Changing a nanobody against L-dopachrome isomerase, step by step

The target was L-dopachrome isomerase from Bdelloidea.

Target sequence: MPYLTVQTNVADSQITNDFLKQLSAKVAQSLGKPETYVAVHVVAGQKLFFSGTNDPAAVMELTSIGLPTNKTASISKEIMSLFEEKLNIQTSRIYIKFTNIAGNMMGWDKGTF

Starting nanobody sequence: EVQLVESGGGLVQAGGSLRLFCAASGFTSPIYTMAWLRQAPGKRREWVAYIFRNGYAVYADSVRDRFTISRDNAKNTVSLQMNSLKPEDTAIYFCAAIDTTMEADLEEPEAYAHWGQGTQVTVSS

Folding the sequences together gives this model.
Amino acid sequence: MPYLTVQTNVADSQITNDFLKQLSAKVAQSLGKPETYVAVHVVAGQKLFFSGTNDPAAVMELTSIGLPTNKTASISKEIMSLFEEKLNIQTSRIYIKFTNIAGNMMGWDKGTF
Amino acid sequence: EVQLVESGGGLVQAGGSLRLFCAASGFTSPIYTMAWLRQAPGKRREWVAYIFRNGYAVYADSVRDRFTISRDNAKNTVSLQMNSLKPEDTAIYFCAAIDTTMEADLEEPEAYAHWGQGTQVTVSS
């Protein structure tokens, strides 16, 4: 179960369904997990400063059950590269917070994992 | 007392199949995650697959699409179907489990509180 949230100051019109499809697939691929339980949530058009400017930036959180802590650097690279390529956001202007949780702390389908 | 007992190991030719089985007993709380790990000669123990109570399974890259983990919560059993076996799959295979609610890196052996004694799988070329 990966859940990615993204807040960004890029315009809402830049976040297309095709981009969301690519992001969902990238999250699944980066974690080596089935896309079935992947959720991605992008909130665009936000007031966001990074390094004292409002140039393109993003702040993100990736929550997953059983998160592989020795792979967070590679997951960071793969997710950030997609935003750089597709949305022209410099990767030095992206934060990703990684959150590991126990299965019983994630609710789904009237239960937990 | 908590026990995990593996079975189904053996010698098989490359390209063949084998099914491992693990029975858990003595648990007084739910088993949240069950897993298979393996240790090849001269190598560190590595994860193969893990499975949550709801059947959500995750696989190491080296075994994805060849191995299938499944569990039966009523019987507290977990199995590993291994298809298209390769000589590099030769290892001792361990059943492991977590019965706590703490956050864990499930790819690390240190995440698992309970272990079986292991079963040998040998894949000949």
């Amino acid at each position: 179960m990966p859940y990615l949230t993204v807040q960004t100051n890029v315009a809402d019109s830049q976040i297309t369904n095709d981009f969301l499809k690519q992001l969902s697939a990238k999250v699944a691929q980066s974690l080596g997990k089935p896309e079935t339980y992947v959720a991605v949530h992008v909130v665009a058009g936000q007031k966001l400063f990074f390094s004292g400017t409002n140039d393109p930036a993003a702040v993100m959180e990736l929550t997953s059950i059983g998160l592989p802590t020795n792979k967070t650097a590679s997951i960071s690279k793969e997710i950030m590269s997609l935003f750089e390529e597709k949305l022209n956001i410099q990767t030095s202007r992206i934060y990703i917070k990684f959150t590991n949780i126990a299965g019983n702390m994630m609710g789904w389908d009237k239960g937990t994992f | 007392e908590v026990q995990l007992v593996e079975s189904g190991g053996g010698l098989v030719q490359a390209g063949g199949s084998l099914r491992l089985f693990c029975a858990a007993s003595g648990f007084t709380s739910p088993i949240y995650t069950m897993a298979w790990l393996r240790q090849a000669p001269g190598k560190r123990r590595e994860w193969v697959a893990y499975i949550f109570r709801n059947g959500y399974a995750v696989y190491a890259d080296s075994v994805r699409d060849r191995f299938t983990i499944s569990r039966d919560n009523a019987k507290n059993t977990v199995s590993l179907q291994m298809n298209s076996l390769k000589p590099e799959d030769t290892a001792i295979y361990f059943c492991a489990a977590i019965d706590t609610t703490m956050e864990a890196d499930l790819e690390e052996p240190e995440a698992y509180a309970h272990w079986g004694q292991g079963t040998q799988v040998t894949v000949s070329s």

All structures and binding effects here were predicted from computer models of the interface, and none was measured.

The first step changed the binder's Val58 to Ile in CDR2 and Met102 to Val in CDR3 (numbering runs sequentially along each chain). Predicted binding deteriorated versus the parent, meaning the best design so far, here the starting nanobody. Both changes kept the side chains hydrophobic while altering their shape. Neither design could be placed reliably on the target, so no contacts explained the result, and the parent stayed.

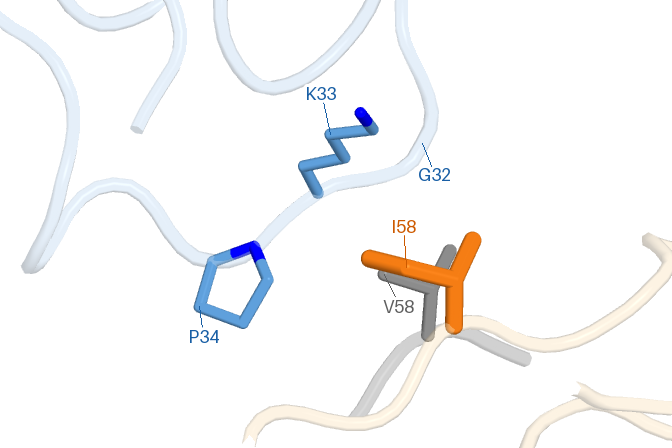
Val58 to Ile, with the old side chain in gray, the new one in orange, and target residues Gly32, Lys33 and Pro34 in blue. The close-ups each come from a single predicted structure, whose polar contacts are dashed; some don't hold up in repeat predictions, and the text doesn't count them.

Changing Thr101 to Ile in CDR3 was predicted to render the nanobody a weaker binder than the parent. Isoleucine kept threonine's branched shape but gave up its hydroxyl. With no dependable pose before or after, the cause remained unclear, and Thr101 was retained.

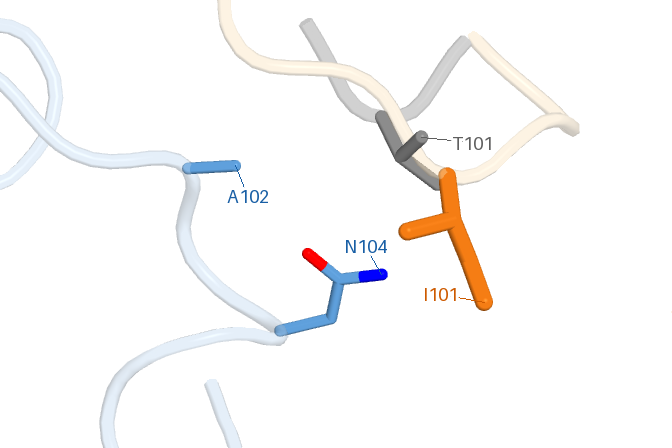
Thr101 to Ile, shown with target residues Ala102 and Asn104.

For Tyr50 to Ser together with Phe52 to Tyr, both in CDR2, the model expected binding to fall. One change removed an aromatic ring and the other added a hydroxyl to a ring. The binder's placement was still uncertain, so neither could be tied to a contact, and both were dropped.

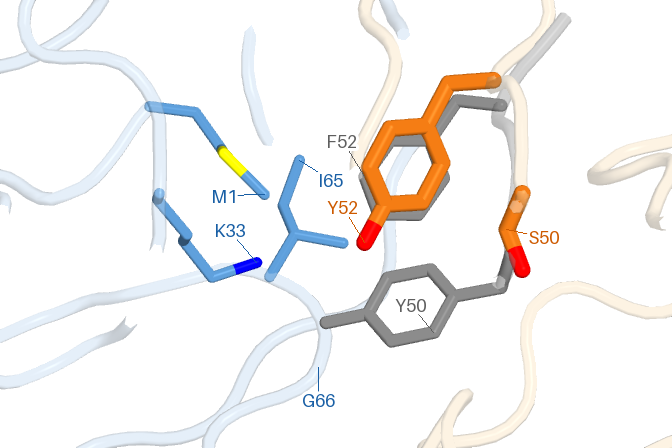
Tyr50 to Ser and Phe52 to Tyr, with target residues Met1, Lys33, Ile65 and Gly66.

With Glu107 changed to Thr in CDR3, the nanobody was predicted to bind more loosely. A long, negatively charged side chain became short and neutral, but again there was no trustworthy pose to interpret. The glutamate stayed.

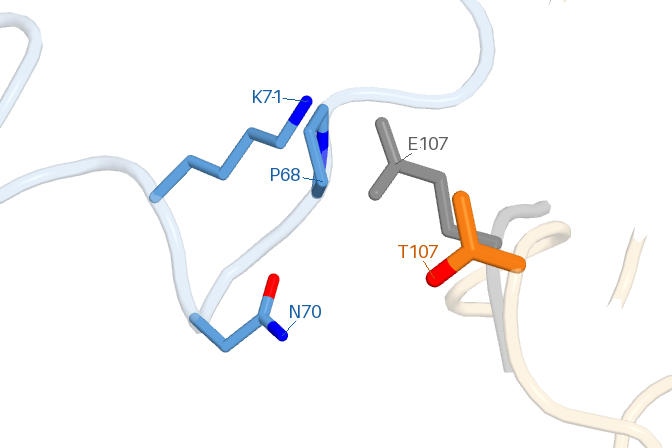
Glu107 to Thr, with target residues Pro68, Asn70 and Lys71.

The next step paired Thr101 to Asn with Ala104 to Glu in CDR3, and computed binding deteriorated. The pair put an amide and an extra negative charge into the loop. Neither design had a well-defined position on the target, which left the loss unexplained, and the starting sequence remained the parent.

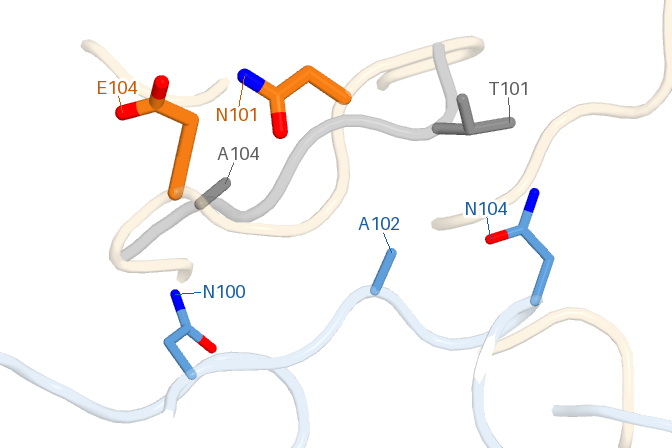
Thr101 to Asn and Ala104 to Glu, with target residues Asn100, Ala102 and Asn104.

Changing Tyr56 to Trp in CDR2 was predicted to make the nanobody a stronger binder. Where the parent had no reliable pose, this variant had one, with Trp56 resting against the target's Tyr37, Trp108 and Phe113. The indole offers a broader nonpolar face than tyrosine, which probably helped it settle among these aromatic residues. Trp56 was carried forward.

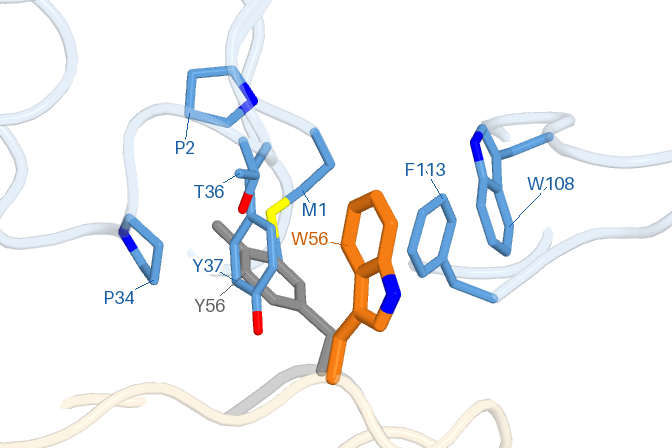
Tyr56 to Trp, with target residues including Met1, Tyr37, Trp108 and Phe113.

For Tyr32 to Gln in CDR1, the model expected binding to fall sharply. Tyr32 had only grazed the target's Phe113, yet with glutamine the binder could no longer be placed with confidence. So light a contact hardly explained the loss, though the ring may have helped support the binding loops. Tyr32 was kept.

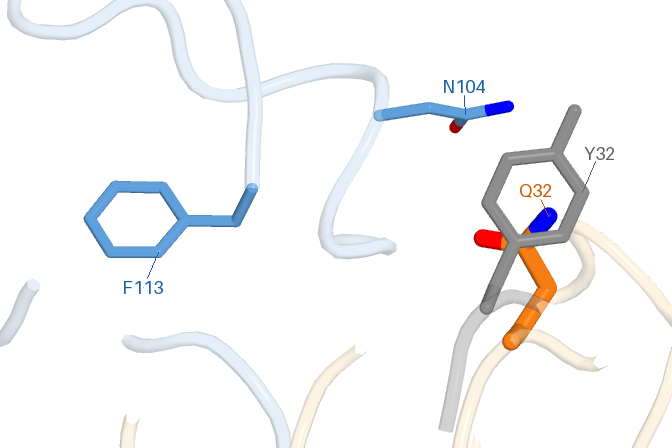
Tyr32 to Gln, with target residues Asn104 and Phe113.

With Trp56 changed to Leu in CDR2 and Asp105 to Phe in CDR3, the nanobody was predicted to bind far more loosely. In the parent, Trp56 met the target's aromatic patch, while Asp105 lay against the target's Pro68 and hydrogen-bonded to the backbone and side chain of Thr69. The variant had no dependable pose. Leucine offers less surface than tryptophan, and phenylalanine cannot make those hydrogen bonds, so either could have been responsible. Both were discarded.

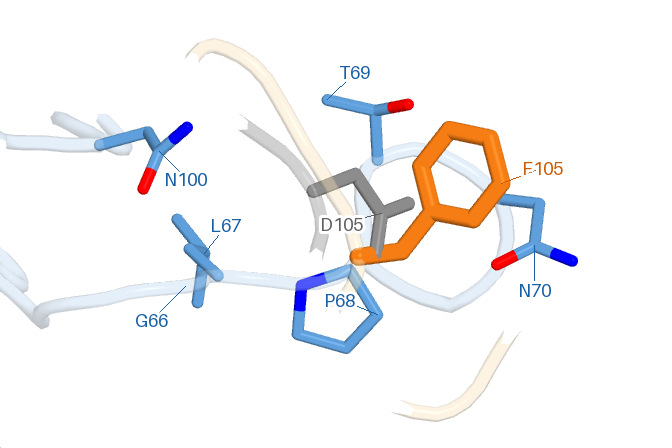
Asp105 to Phe, with target residues including Pro68, Thr69 and Asn70.

Next came Tyr50 to Trp in CDR2, and predicted binding deteriorated greatly. Tyr50 had lightly brushed the target's Lys33, Ile65 and Gly66. Enlarging the ring left the whole pose uncertain, perhaps because the indole did not fit the available space. The tyrosine stayed.

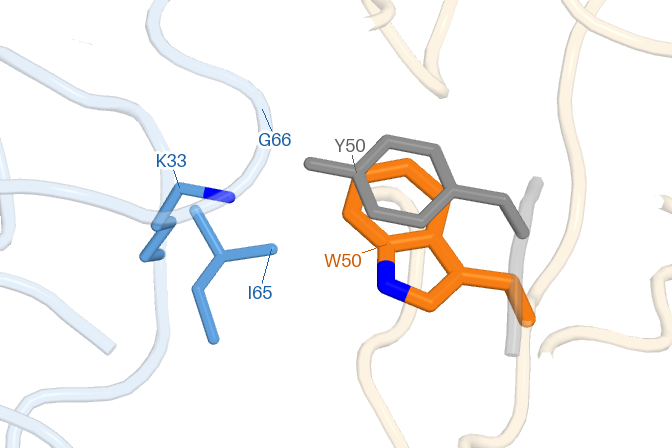
Tyr50 to Trp, with target residues Lys33, Ile65 and Gly66.

Changing Phe52 to Leu in CDR2 and Asp105 to Asn in CDR3 was predicted to strengthen binding. Leu52 sat against the same target residues as the phenylalanine had, Met1, Ile65 and Phe113, so that hydrophobic contact did not require a ring. Asn105 stayed against the target's Pro68 but hydrogen-bonded to Asn70, where aspartate had bonded to Thr69. The gain could have come from leucine's fit, the neutral amide's new partner, or both. The pair became part of the parent.

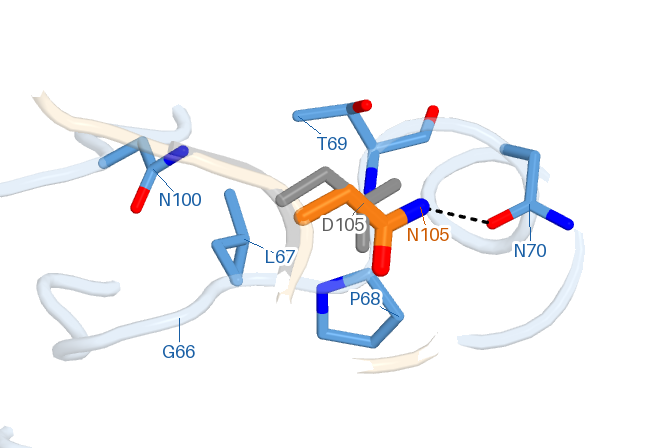
Asp105 to Asn, with target residues including Pro68, Thr69 and Asn70.

For Tyr32 to Ile in CDR1 with Leu52 to Trp in CDR2, the model expected a steep fall in binding. Tyr32 had skimmed the target's Asn104 and Phe113, and Leu52 had nestled against Met1, Ile65 and Phe113. The variant could not be positioned reliably. Tryptophan may have been too bulky at position 52, but replacing Tyr32 had already been costly on its own, so the blame could not be assigned. Neither change was kept.

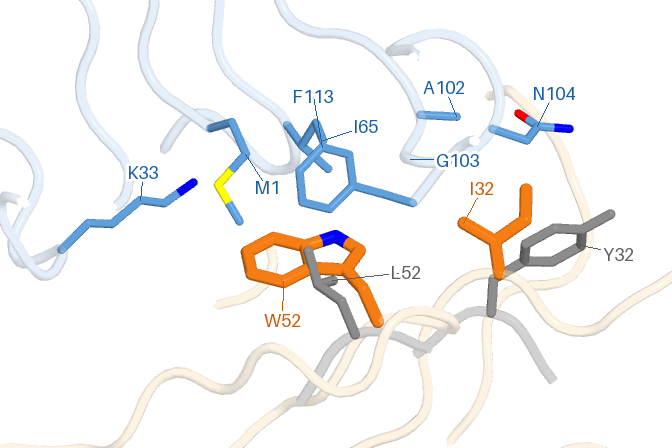
Tyr32 to Ile and Leu52 to Trp, with target residues including Met1, Ile65, Asn104 and Phe113.

With Glu103 changed to Phe and Ala104 to Glu in CDR3, the nanobody was predicted to hold the target much more loosely. Glu103 had lain along the target strand at Asn100 and Ile101, and the backbone of Ala104 had hydrogen-bonded to that same Asn100. Afterwards no clear pose remained. A backbone bond needs a close approach, which either the rigid ring or the larger, charged neighbor might have prevented. The parent was unchanged.

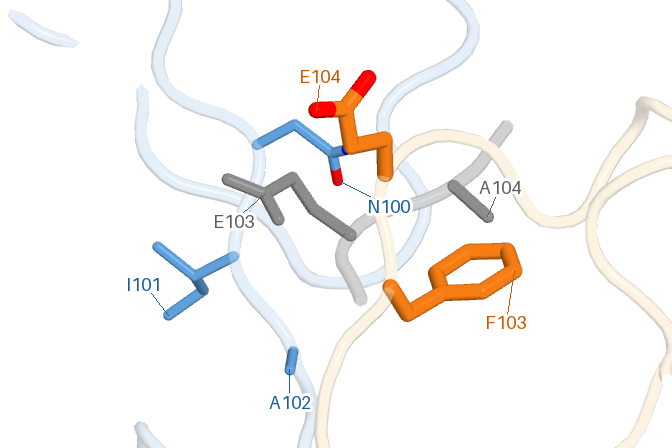
Glu103 to Phe and Ala104 to Glu, with target residues Asn100, Ile101 and Ala102.

The following step changed Trp56 back to Tyr in CDR2, and computed binding deteriorated. In this parent, Trp56 contacted the target's Met1, Tyr37, Trp108 and Phe113. Tyrosine kept Tyr37 and Phe113, added Pro34 and hydrogen-bonded to the backbone of Met1, but no longer packed against Trp108. Elsewhere, the binder's Arg53 lost its packing against the target's Phe113, and the binder's Ala57 lost its backbone hydrogen bond to Tyr37. The new contacts apparently did not make up for the indole's coverage, and Trp56 stayed.

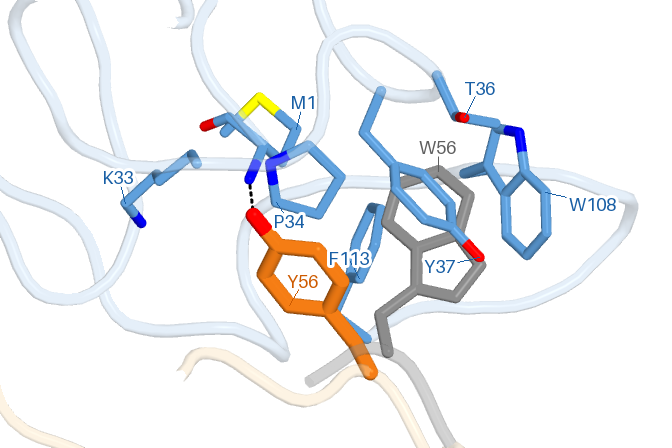
Trp56 to Tyr, with target residues including Met1, Pro34, Tyr37, Trp108 and Phe113.

Changing the same Trp56 to Met was predicted to render the nanobody a weaker binder. Methionine touched the target's Met1, Lys33, Pro34 and Tyr37, giving up Trp108 and Phe113. The bond from the binder's Ala57 to Tyr37 disappeared again, as did one from its framework residue Arg64 to the backbone of the target's Gly32. Being hydrophobic seemed insufficient here without a broad, flat surface, and tryptophan was retained.

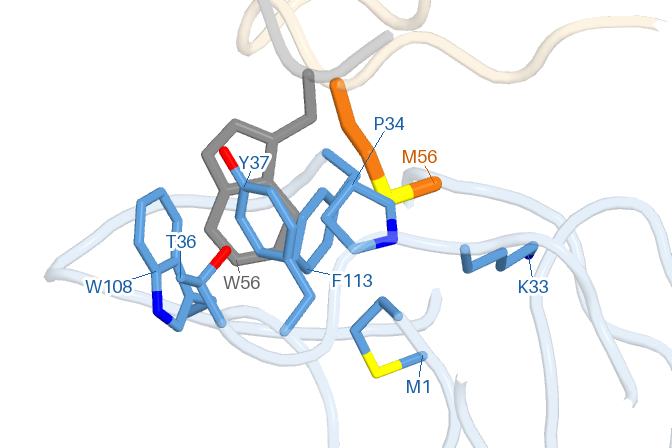
Trp56 to Met, with target residues including Met1, Lys33, Pro34, Tyr37 and Trp108.

For Asn54 to Arg in CDR2, the model expected binding to rise sharply. Asparagine had simply leaned on the target's Trp108 and Phe113. Arginine kept the Trp108 contact, formed a salt bridge with the target's Asp109, and hydrogen-bonded to the backbone at Trp108, Asp109 and Thr112. Its long reach and positively charged tip, rich in hydrogen bond donors, probably suited a loop offering both an acid and backbone carbonyls.

The modelled interface also grew elsewhere. The binder's Arg53 gained a hydrogen bond to the backbone of the target's Thr112, the binder's Thr100 bonded backbone to backbone with the target's Gly103, and the binder's Glu103 came to rest on the target's Ala102. Arg54 was carried forward.

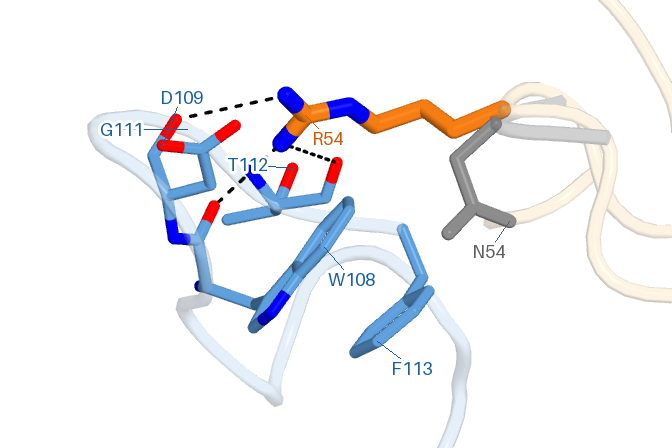
Asn54 to Arg, with target residues Trp108, Asp109, Gly111, Thr112 and Phe113.

With Glu108 changed to Asn in CDR3, the nanobody was predicted to bind far more loosely. Glutamate had hydrogen-bonded to the target's Asn70, whereas the shorter, neutral asparagine found no lasting partner. The newly gained contacts of the binder's Thr100 and Glu103 vanished too, suggesting that Glu108 helped hold CDR3 in place. It was kept.

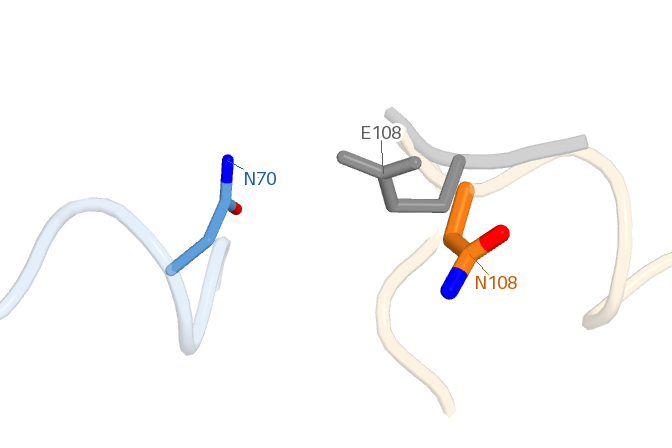
Glu108 to Asn, with target residue Asn70.

Arg53 to Tyr in CDR2 was then combined with Glu108 to Thr in CDR3, and predicted binding deteriorated. Arg53 had bonded to the backbone of the target's Thr112 and lain against Phe113, while tyrosine made only glancing contact with Phe113. Thr108 lost the bond to the target's Asn70, again consistent with a need for glutamate's length or charge. Both positions gave up contacts, so their effects could not be separated, and neither change was adopted.

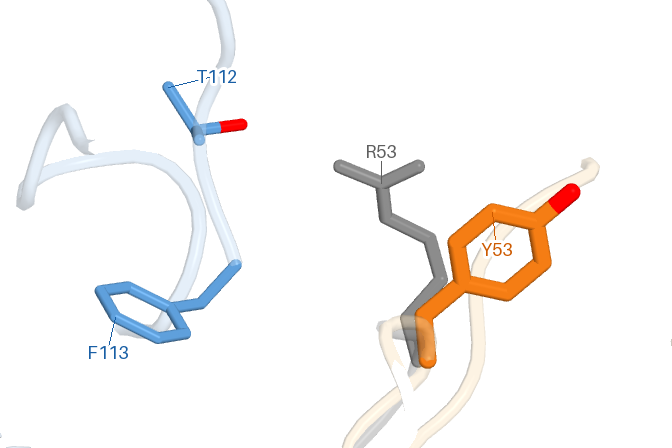
Arg53 to Tyr, with target residues Thr112 and Phe113.

Changing Leu106 to Gln in CDR3 was predicted to make the nanobody a much weaker binder. Leucine had rested on the target's Gly66, where the lack of a side chain lets a nonpolar group approach the backbone. With glutamine the pose became uncertain, possibly because a polar amide was costly to bury there. Leu106 stayed.

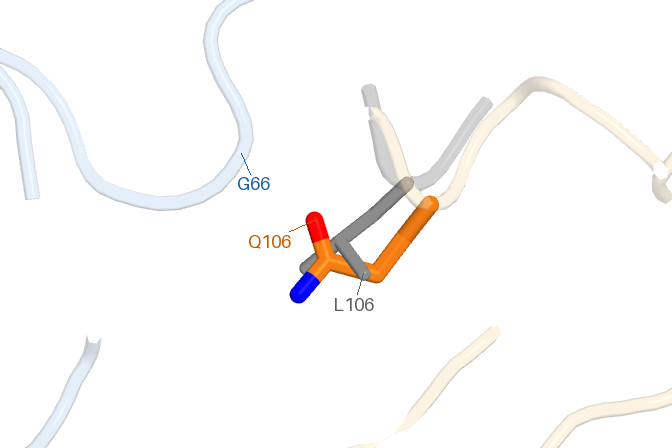
Leu106 to Gln, with target residue Gly66.

The best design of the series carried Phe52 to Leu, Asn54 to Arg, Tyr56 to Trp and Asp105 to Asn. It was predicted to bind far better than the starting nanobody, and its interface was modelled with confidence.

Final nanobody sequence: EVQLVESGGGLVQAGGSLRLFCAASGFTSPIYTMAWLRQAPGKRREWVAYILRRGWAVYADSVRDRFTISRDNAKNTVSLQMNSLKPEDTAIYFCAAIDTTMEANLEEPEAYAHWGQGTQVTVSS

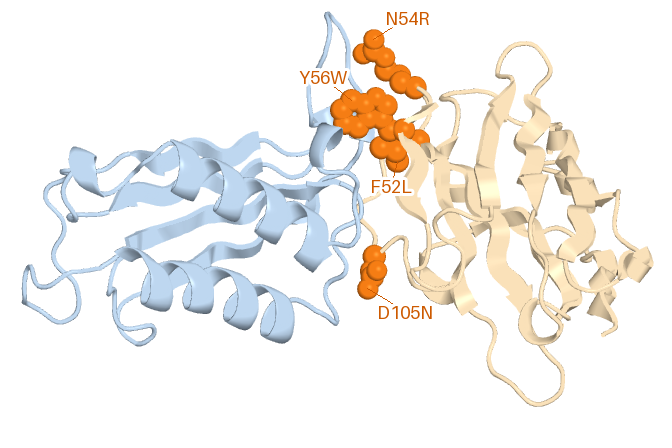
The whole final complex, with the target in pale blue, the binder in pale orange, and the side chains that differ from the start as orange spheres.

Against this target, the predictions favored a CDR2 that combined hydrophobic packing with polar bonds. The clearest evidence, from single changes, was for tryptophan at binder position 56, spanning the target's Met1, Tyr37, Trp108 and Phe113, and for arginine at 54, engaging the target's Asp109 and the backbone around it. Leucine at 52, against the target's Met1, Ile65 and Phe113, and arginine at 53, against Thr112 and Phe113, completed that patch, although those positions were only varied alongside others. The binder's Ala57, Val58 and Arg64 extended the interface to the target's Tyr37, Lys33 and Gly32, respectively.

In CDR3, the predictions favored a nonpolar leucine at 106 over the target's Gly66 and a glutamate at 108 that could reach the target's Asn70. The best design also had an amide at 105 bonding to Asn70, a glutamate at 107 forming a salt bridge with the target's Lys71, and Thr100, Thr101, Glu103 and a small Ala104 lying along the target from Asn100 to Asn104.

The predictions argued against smaller side chains at binder position 56, shorter neutral ones at 107 or 108, glutamine at 106 and tryptophan at 50. Bulky aromatics at 52, 103 and 105 also appeared in much poorer variants, though always with a second change. Light contact did not make a residue safe to replace: Tyr32 and Tyr50 scarcely met the target, yet every variant that changed either was predicted to bind less well.